Side-chain replacements in an antibody Fv against a BLUF domain protein

The target is a BLUF domain-containing protein from Brevundimonas: MSGELERLIYASQATRDYPSLEAIAGIVEVSDRNNRQNGVTGALVLADGVFLQVLEGAAPDIELTLSRLLRDPRHTDLQVLQRHPVGFRQFEGWGLVGAALEPTRQSVMDELIGFAQADPDYVVDRVRTLVADQASREAGGRSNDSI

The starting Fv, numbered sequentially along each chain, is: VH: EVQLVQSGAEVKKPGASVKVSCKASGYTFKYYNIYWVRQAPGQGLEWIGEIQPYDGYTNFNEKFKSRATLTVDTSTSTAYLELSSLRSEDTAVYYCARAIFYYYWGQGTLVTVSS VL: DIQMTQSPSSLSASVGDRVTITCKASQNISRRLAWFQQKPGKAPKGLIRSASTLLSGVPSRFSGSGSGTDFTLTISSLQPEDFATYYCQQYYERPLTFGQGTKVEIK

Here is the predicted structure of the unmutated complex.
Amino acid sequence: MSGELERLIYASQATRDYPSLEAIAGIVEVSDRNNRQNGVTGALVLADGVFLQVLEGAAPDIELTLSRLLRDPRHTDLQVLQRHPVGFRQFEGWGLVGAALEPTRQSVMDELIGFAQADPDYVVDRVRTLVADQASREAGGRSNDSI
Amino acid sequence: EVQLVQSGAEVKKPGASVKVSCKASGYTFKYYNIYWVRQAPGQGLEWIGEIQPYDGYTNFNEKFKSRATLTVDTSTSTAYLELSSLRSEDTAVYYCARAIFYYYWGQGTLVTVSS
Amino acid sequence: DIQMTQSPSSLSASVGDRVTITCKASQNISRRLAWFQQKPGKAPKGLIRSASTLLSGVPSRFSGSGSGTDFTLTISSLQPEDFATYYCQQYYERPLTFGQGTKVEIK
């Protein structure tokens, strides 16, 4: 069981400026669709040019996804912060769901990166809160992550 | 606890090659990229290139591309820089560094090229 | 290649002084700039990424600002351990390039 489902947490540096979640909406939509087709679920947090993703899936699906991410020109300096078996998914329903942080909240991103090895469950809980808050801000508008 | 420990100083003649090692510990080696940077005596810093240990992908400063080779040995958690056709202007301290955020650098390896 | 130009090349200051170092890029690099400190005989040490984000363990007296082509490193109250050479580096595109350095000396 634990060897089948894995969680991958990684951080990387964006090669372009993305000032908001809207600026990366196309990337998120494509990734959401591709991840669903490949049995991968997850979330993305963007803060001041840094991506942090939490991805969940069977080990072979995670490996394939990571191999593609390592060559993706939309980011550089990818670092794997955690890759570990888990018992269940925490982003079921989304191939990828996203949140963008204001530049003044960069310390939140540093906190996520800093705790990813020591307390990855804390990081995942924080990411779940961040994406929920993003969804609430979009509730009266275009956010239709009906997945 | 993260450490990058480089090989010792080397003296070379023009036209020779040098291979500098960088042994990593305290983290999962294949998960972080390695930069190579040099500093000539009394001069600033110059980026040579980078290697991604996970799959061996490399990228070079064009200045060095024809003479530099970057490799890794993941079984020993060691990165290597080889620089061939050495010239006197290649005299420098050569550093490895773990990419992203620049928290960790090797101690440096002095390479002296003299006739 | 993106040229990075620092000023001044050196400065003299006393403990407690406010020190400002500037870095200018030859083209727009957004906020893709890092600052490093290097003491004699030592490897460089990272201070700041993304123009203004302090790295973990770096004292709060260090701050960075700027976007585009003009960037500043500020030490609000210079301490004895801050006498060193400081470098900026762009990571907007490869090859990564550094400024020529600014030496901060004791007055």

All structures are predicted, and every outcome comes from scoring those modelled interfaces rather than from measurement.

The first design, heavy Tyr31Phe + Glu50Ile, scores far below the starting Fv. In CDR-H1, Tyr31 lies against target Val80 and forms a main-chain hydrogen bond with it, while Glu50 in CDR-H2 sits near the like charge of target Asp77. Removing that repulsion might seem helpful, but the variant has no reliable placement, and the cause is unresolved.

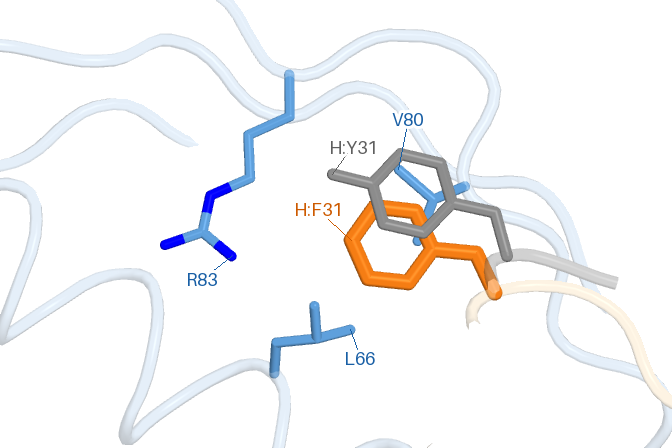
Heavy Tyr31Phe, laid onto the earlier pose near target Leu66, Val80 and Arg83, with the old side chain gray, the new one orange and target residues blue. Here and below, any dashes link polar atoms that lie close in one sampled model; the text follows the consensus of the predictions, so the two can differ.

Heavy Phe29Leu + Tyr31Trp + Ala99Gly also brings a large predicted loss. Phe29 makes no lasting target contact, and Ala99 in CDR-H3 only grazes target Asp77. Tryptophan may fit poorly beside target Val80, but the complex is too uncertain to show this.

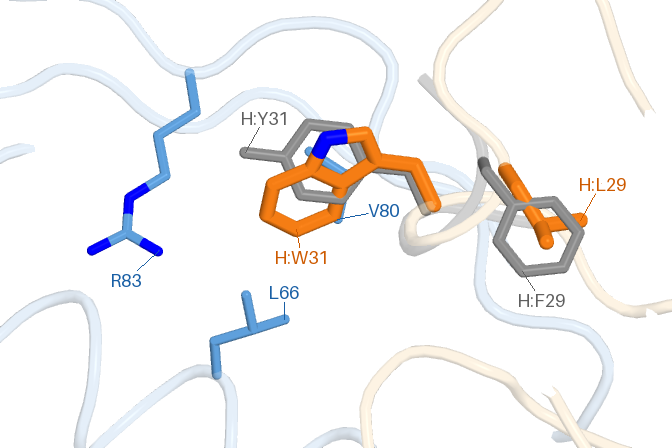
Heavy Tyr31Trp and Phe29Leu, laid onto the earlier pose near target Leu66, Val80 and Arg83.

Heavy Asn33Tyr + Tyr54Arg with light Tyr91Leu ranks far worse, with no dependable pose. Heavy Asn33 and light Tyr91 have only marginal contacts, but Tyr54 in CDR-H2 covers target helix residues Glu63, Leu66 and Leu70 and hydrogen bonds to Glu63 and Arg83. Arginine may be a poor substitute for a ring on this partly hydrophobic surface.

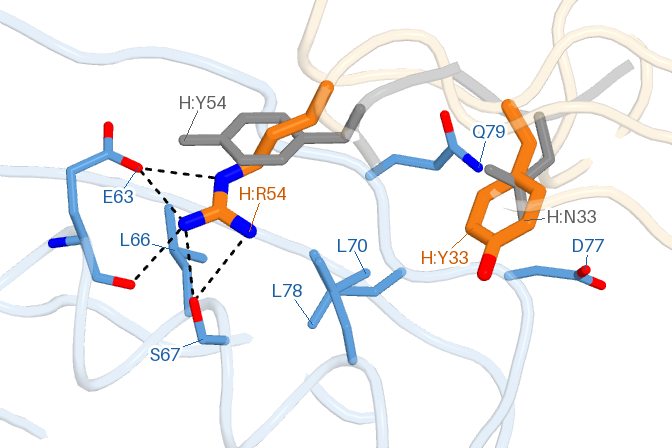
Heavy Tyr54Arg and Asn33Tyr near target Glu63, Leu66, Leu70 and Asp77.

Heavy Tyr57Lys with light Arg31Ile + Arg94Asn scores far below the start and cannot be placed reliably. Lysine brings a like charge to where Tyr57 rests on target Arg71. The light-chain replacements remove the salt-bridge partners of target Asp48 and Asp77, so several explanations are plausible.

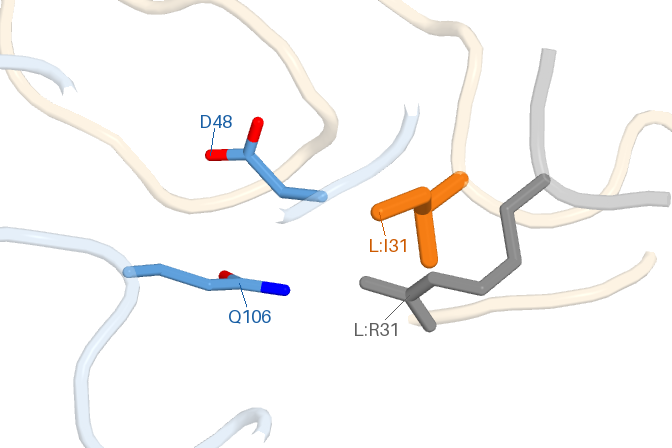
Light Arg31Ile near target Asp48 and Gln106.

Heavy Tyr32His with light Arg31Ser + Leu54Gly ranks about level with the start and is not kept. Histidine preserves the packing on target Gln79 and adds a hydrogen bond to it. Serine gives up the salt bridge to target Asp48, and glycine, like leucine, only brushes target Asp110. The Asp48 bridge appears dispensable, although a gain could be masking its loss.

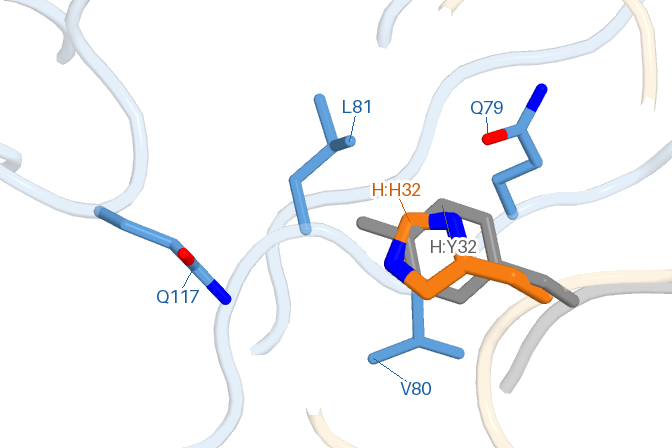
Heavy Tyr32His near target Gln79, Val80, Leu81 and Gln117.

A large predicted loss follows light Arg31Lys + Arg49Gly, and the pose becomes uncertain. Lysine retains the positive charge near target Asp48, whereas glycine removes the framework side chain that pairs with Asp110 on a target helix. Arg49Gly is therefore the likelier cause.

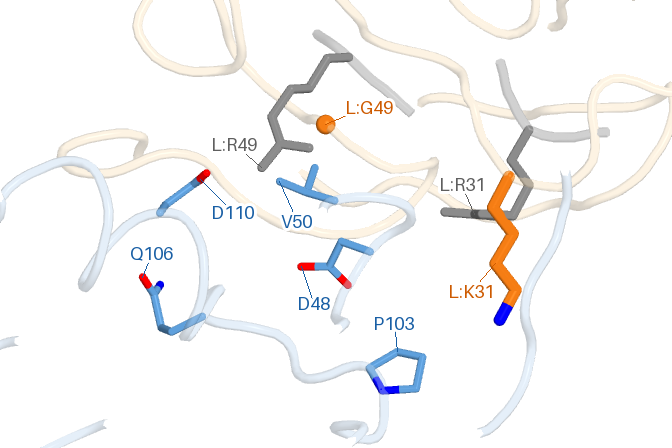
Light Arg49Gly and Arg31Lys near target Asp48, Gln106 and Asp110.

Heavy Tyr31Met + Tyr32Lys + Asn33Tyr ranks far worse. It removes the aromatic rings lying against target Gln79 and Val80 and adds bulk near target Asp77 and Leu78. No trustworthy complex emerges to separate these effects.

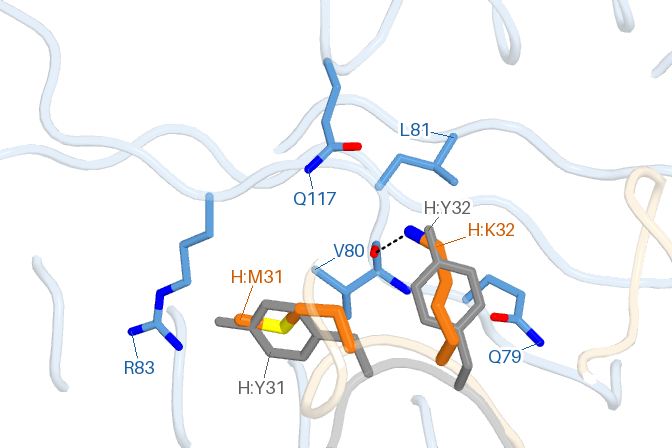
Heavy Tyr32Lys and Tyr31Met near target Gln79, Val80 and Arg83.

Heavy Tyr32Asp with light Arg32Lys scores above the start and becomes the working design. Aspartate still packs on target Gln79 and adds a hydrogen bond to the Val80 backbone, a suitable partner for a short acceptor. Light Lys32 packs on target Gln13 and keeps the bond to the Ala14 backbone, but lacks arginine's links to Arg16 and Asp17. The pose also shifts: heavy Tyr31 loses its main-chain bond to target Val80 and meets Leu66 and Leu70, while heavy Tyr54 trades Glu63 and Leu66 for Ser67. The gain may belong to this whole rearrangement.

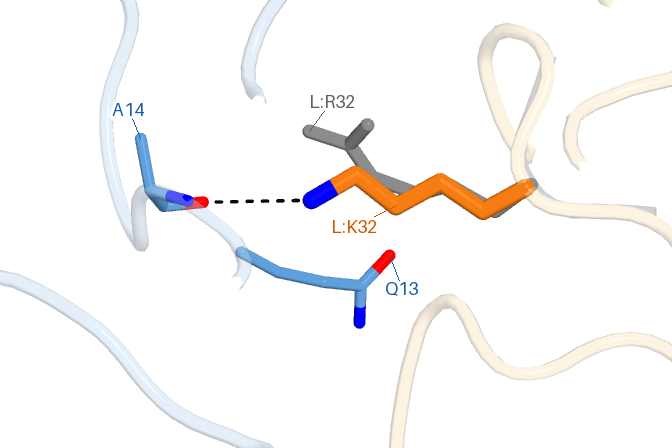
Light Arg32Lys near target Gln13 and Ala14, with the old binder laid onto the new pose.

Heavy Asn33Lys + Ala99Gly gives a predicted gain, and both replacements join the working design. Where asparagine hardly reaches the target loop, the longer, positive lysine hydrogen bonds to Thr76 and forms a salt bridge with Asp77. Glycine, like alanine, only skims target Gln79, though nearby heavy Tyr102 exchanges a bond to the target Gln117 backbone for one to Gly114. The new charge pair is the most evident explanation, but it is not tested alone.

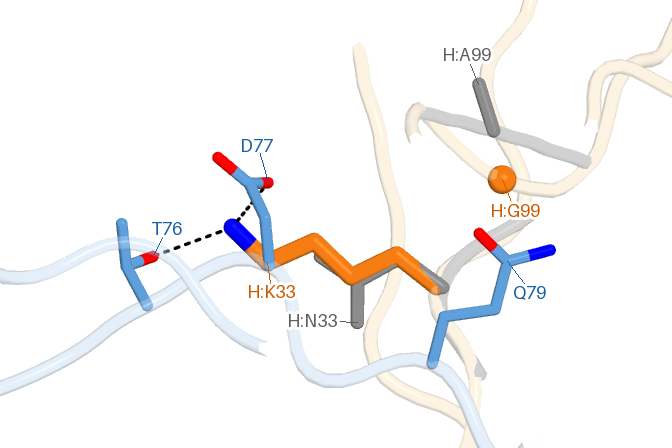
Heavy Asn33Lys and Ala99Gly near target Thr76, Asp77 and Gln79.

Heavy Tyr102Trp with light Arg94Ile scores far below the working design, with no credible placement. Tyr102 in CDR-H3 bonds to target Gln79 through its main chain, fits against Leu81, Ile113 and Gln117, and hydrogen bonds to the backbone of Ile113 and Gly114. Tryptophan is larger and lacks the hydroxyl, so it may not suit this niche. Isoleucine also forfeits the salt bridge to target Asp77.

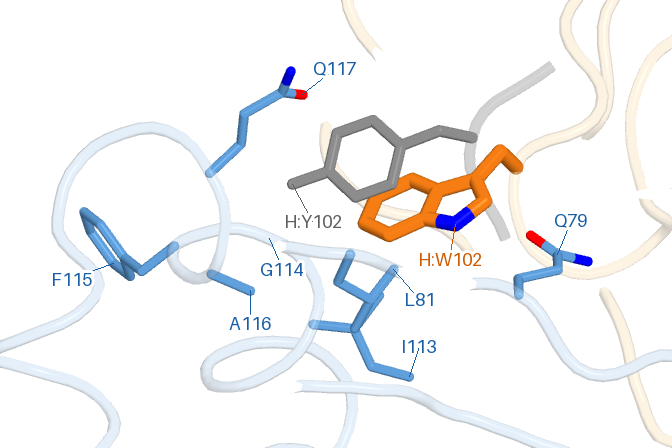
Heavy Tyr102Trp near target Gln79, Leu81, Ile113, Gly114 and Gln117.

Heavy Arg98Ser with light Tyr91Arg ranks worse. Serine loses the hydrogen bond from Arg98 to the target Val80 backbone. In CDR-L3, Arg91 forms a salt bridge with target Asp77 in place of tyrosine's packing on Gln13. Heavy Tyr31 gains bonds to target Glu63 and Arg83, but heavy Ile100 and Phe101 lose packing. The new polar contacts apparently do not repay the loosening of CDR-H3.

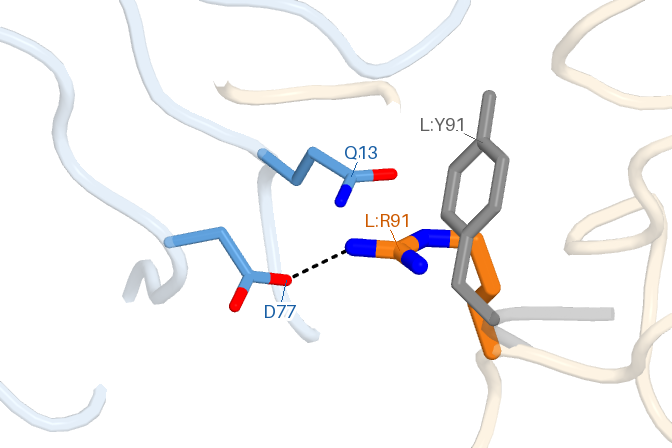
Light Tyr91Arg near target Gln13 and Asp77.

With heavy Asp32Ile + Arg98Met, the predicted loss is large. Isoleucine still packs on target Gln79, but both replacements give up hydrogen bonds to the Val80 backbone. The pose shifts, and heavy Lys33 loses its salt bridge to target Asp77. This stretch of target strand seems to need polar partners.

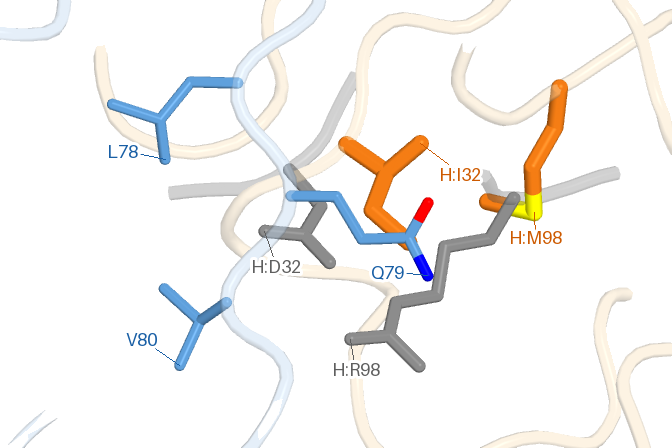
Heavy Asp32Ile and Arg98Met near target Leu78, Gln79 and Val80.

Heavy Arg98Ser with light Arg31Tyr + Arg94Asn ranks far worse. Ser98 again loses target Val80, and Asn94 loses Asp77. Light Tyr31 only grazes target Asp48 and Gly49, where arginine paired with Asp48 and hydrogen bonded to Gln106. Losing these polar links together probably explains the result.

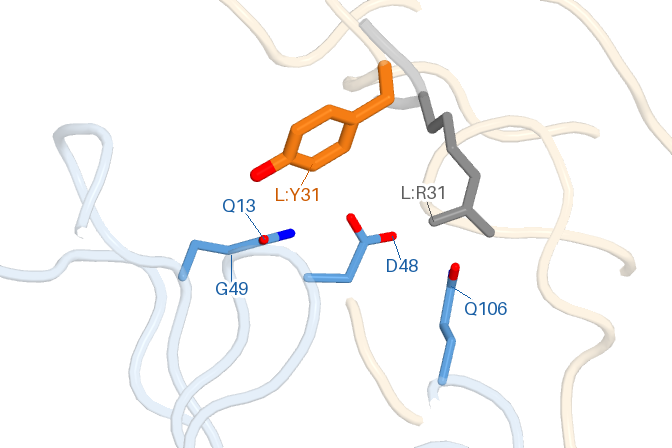
Light Arg31Tyr near target Asp48, Gly49 and Gln106.

Light Arg31Lys + Lys32Arg + Tyr91Asn scores above the working design and is kept. Lys31 retains only slight contact with target Asp48 and Gln106, again suggesting that this salt bridge is optional. The restored Arg32 replaces lysine's hydrogen bond to target Gln13 with packing, and its branched tip can span the backbone of Ala14 and Gly49, bonding to both. Asn91 exchanges tyrosine's packing for a main-chain hydrogen bond to Gln13. A better polar fit around Gln13 plausibly underlies the gain.

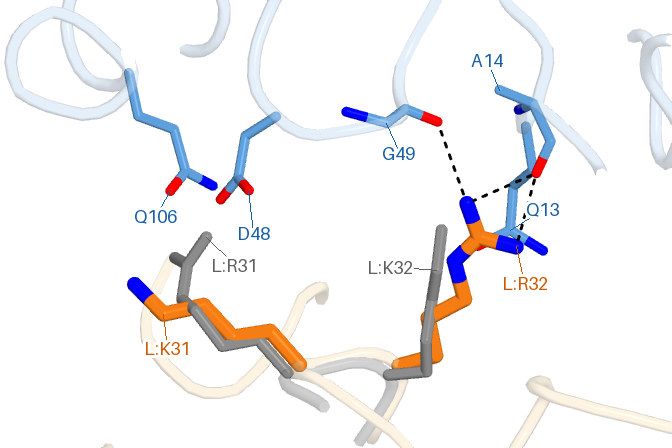
Light Lys32Arg and Arg31Lys near target Gln13, Ala14, Asp48, Gly49 and Gln106.

This is the best design overall, ranking far better than the start with a confidently predicted interface. It carries heavy Tyr32Asp + Asn33Lys + Ala99Gly and light Arg31Lys + Tyr91Asn: VH: EVQLVQSGAEVKKPGASVKVSCKASGYTFKYDKIYWVRQAPGQGLEWIGEIQPYDGYTNFNEKFKSRATLTVDTSTSTAYLELSSLRSEDTAVYYCARGIFYYYWGQGTLVTVSS VL: DIQMTQSPSSLSASVGDRVTITCKASQNISKRLAWFQQKPGKAPKGLIRSASTLLSGVPSRFSGSGSGTDFTLTISSLQPEDFATYYCQQNYERPLTFGQGTKVEIK

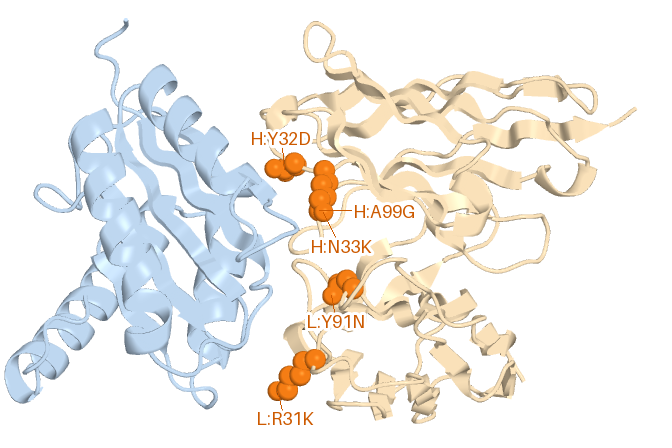
The final complex, with the target pale blue, the binder pale orange and side chains that differ from the start as orange spheres.

The predictions favor a binder anchored on the target strand at Gln79 and Val80. Heavy Ile100, Phe101 and Tyr102 make main-chain bonds to Gln79 and supply hydrophobic packing, with the rings against target Val50, Leu81 and Ile113. Heavy Asp32 and Arg98 provide polar partners for the Val80 backbone, and heavy Tyr31 and Tyr54 cover target Leu66 and Leu70. Positive side chains suit target Asp77 (heavy Lys33 and light Arg94), Asp110 (light Arg49) and Glu63 (heavy Lys30). Around target Gln13, the favored combination is light Arg32 with the small, polar Asn91.

The predictions disfavor hydrophobic replacements for the Val80 partners, tyrosine at heavy position 33, and the loss of heavy Tyr31, Tyr54, Arg98 or Tyr102 or light Arg49 or Arg94. The salt bridge to target Asp48 appears expendable. Because every design combines replacements, these preferences are inferences, strongest where a pattern recurs, as at heavy positions 31 and 98 and light position 94.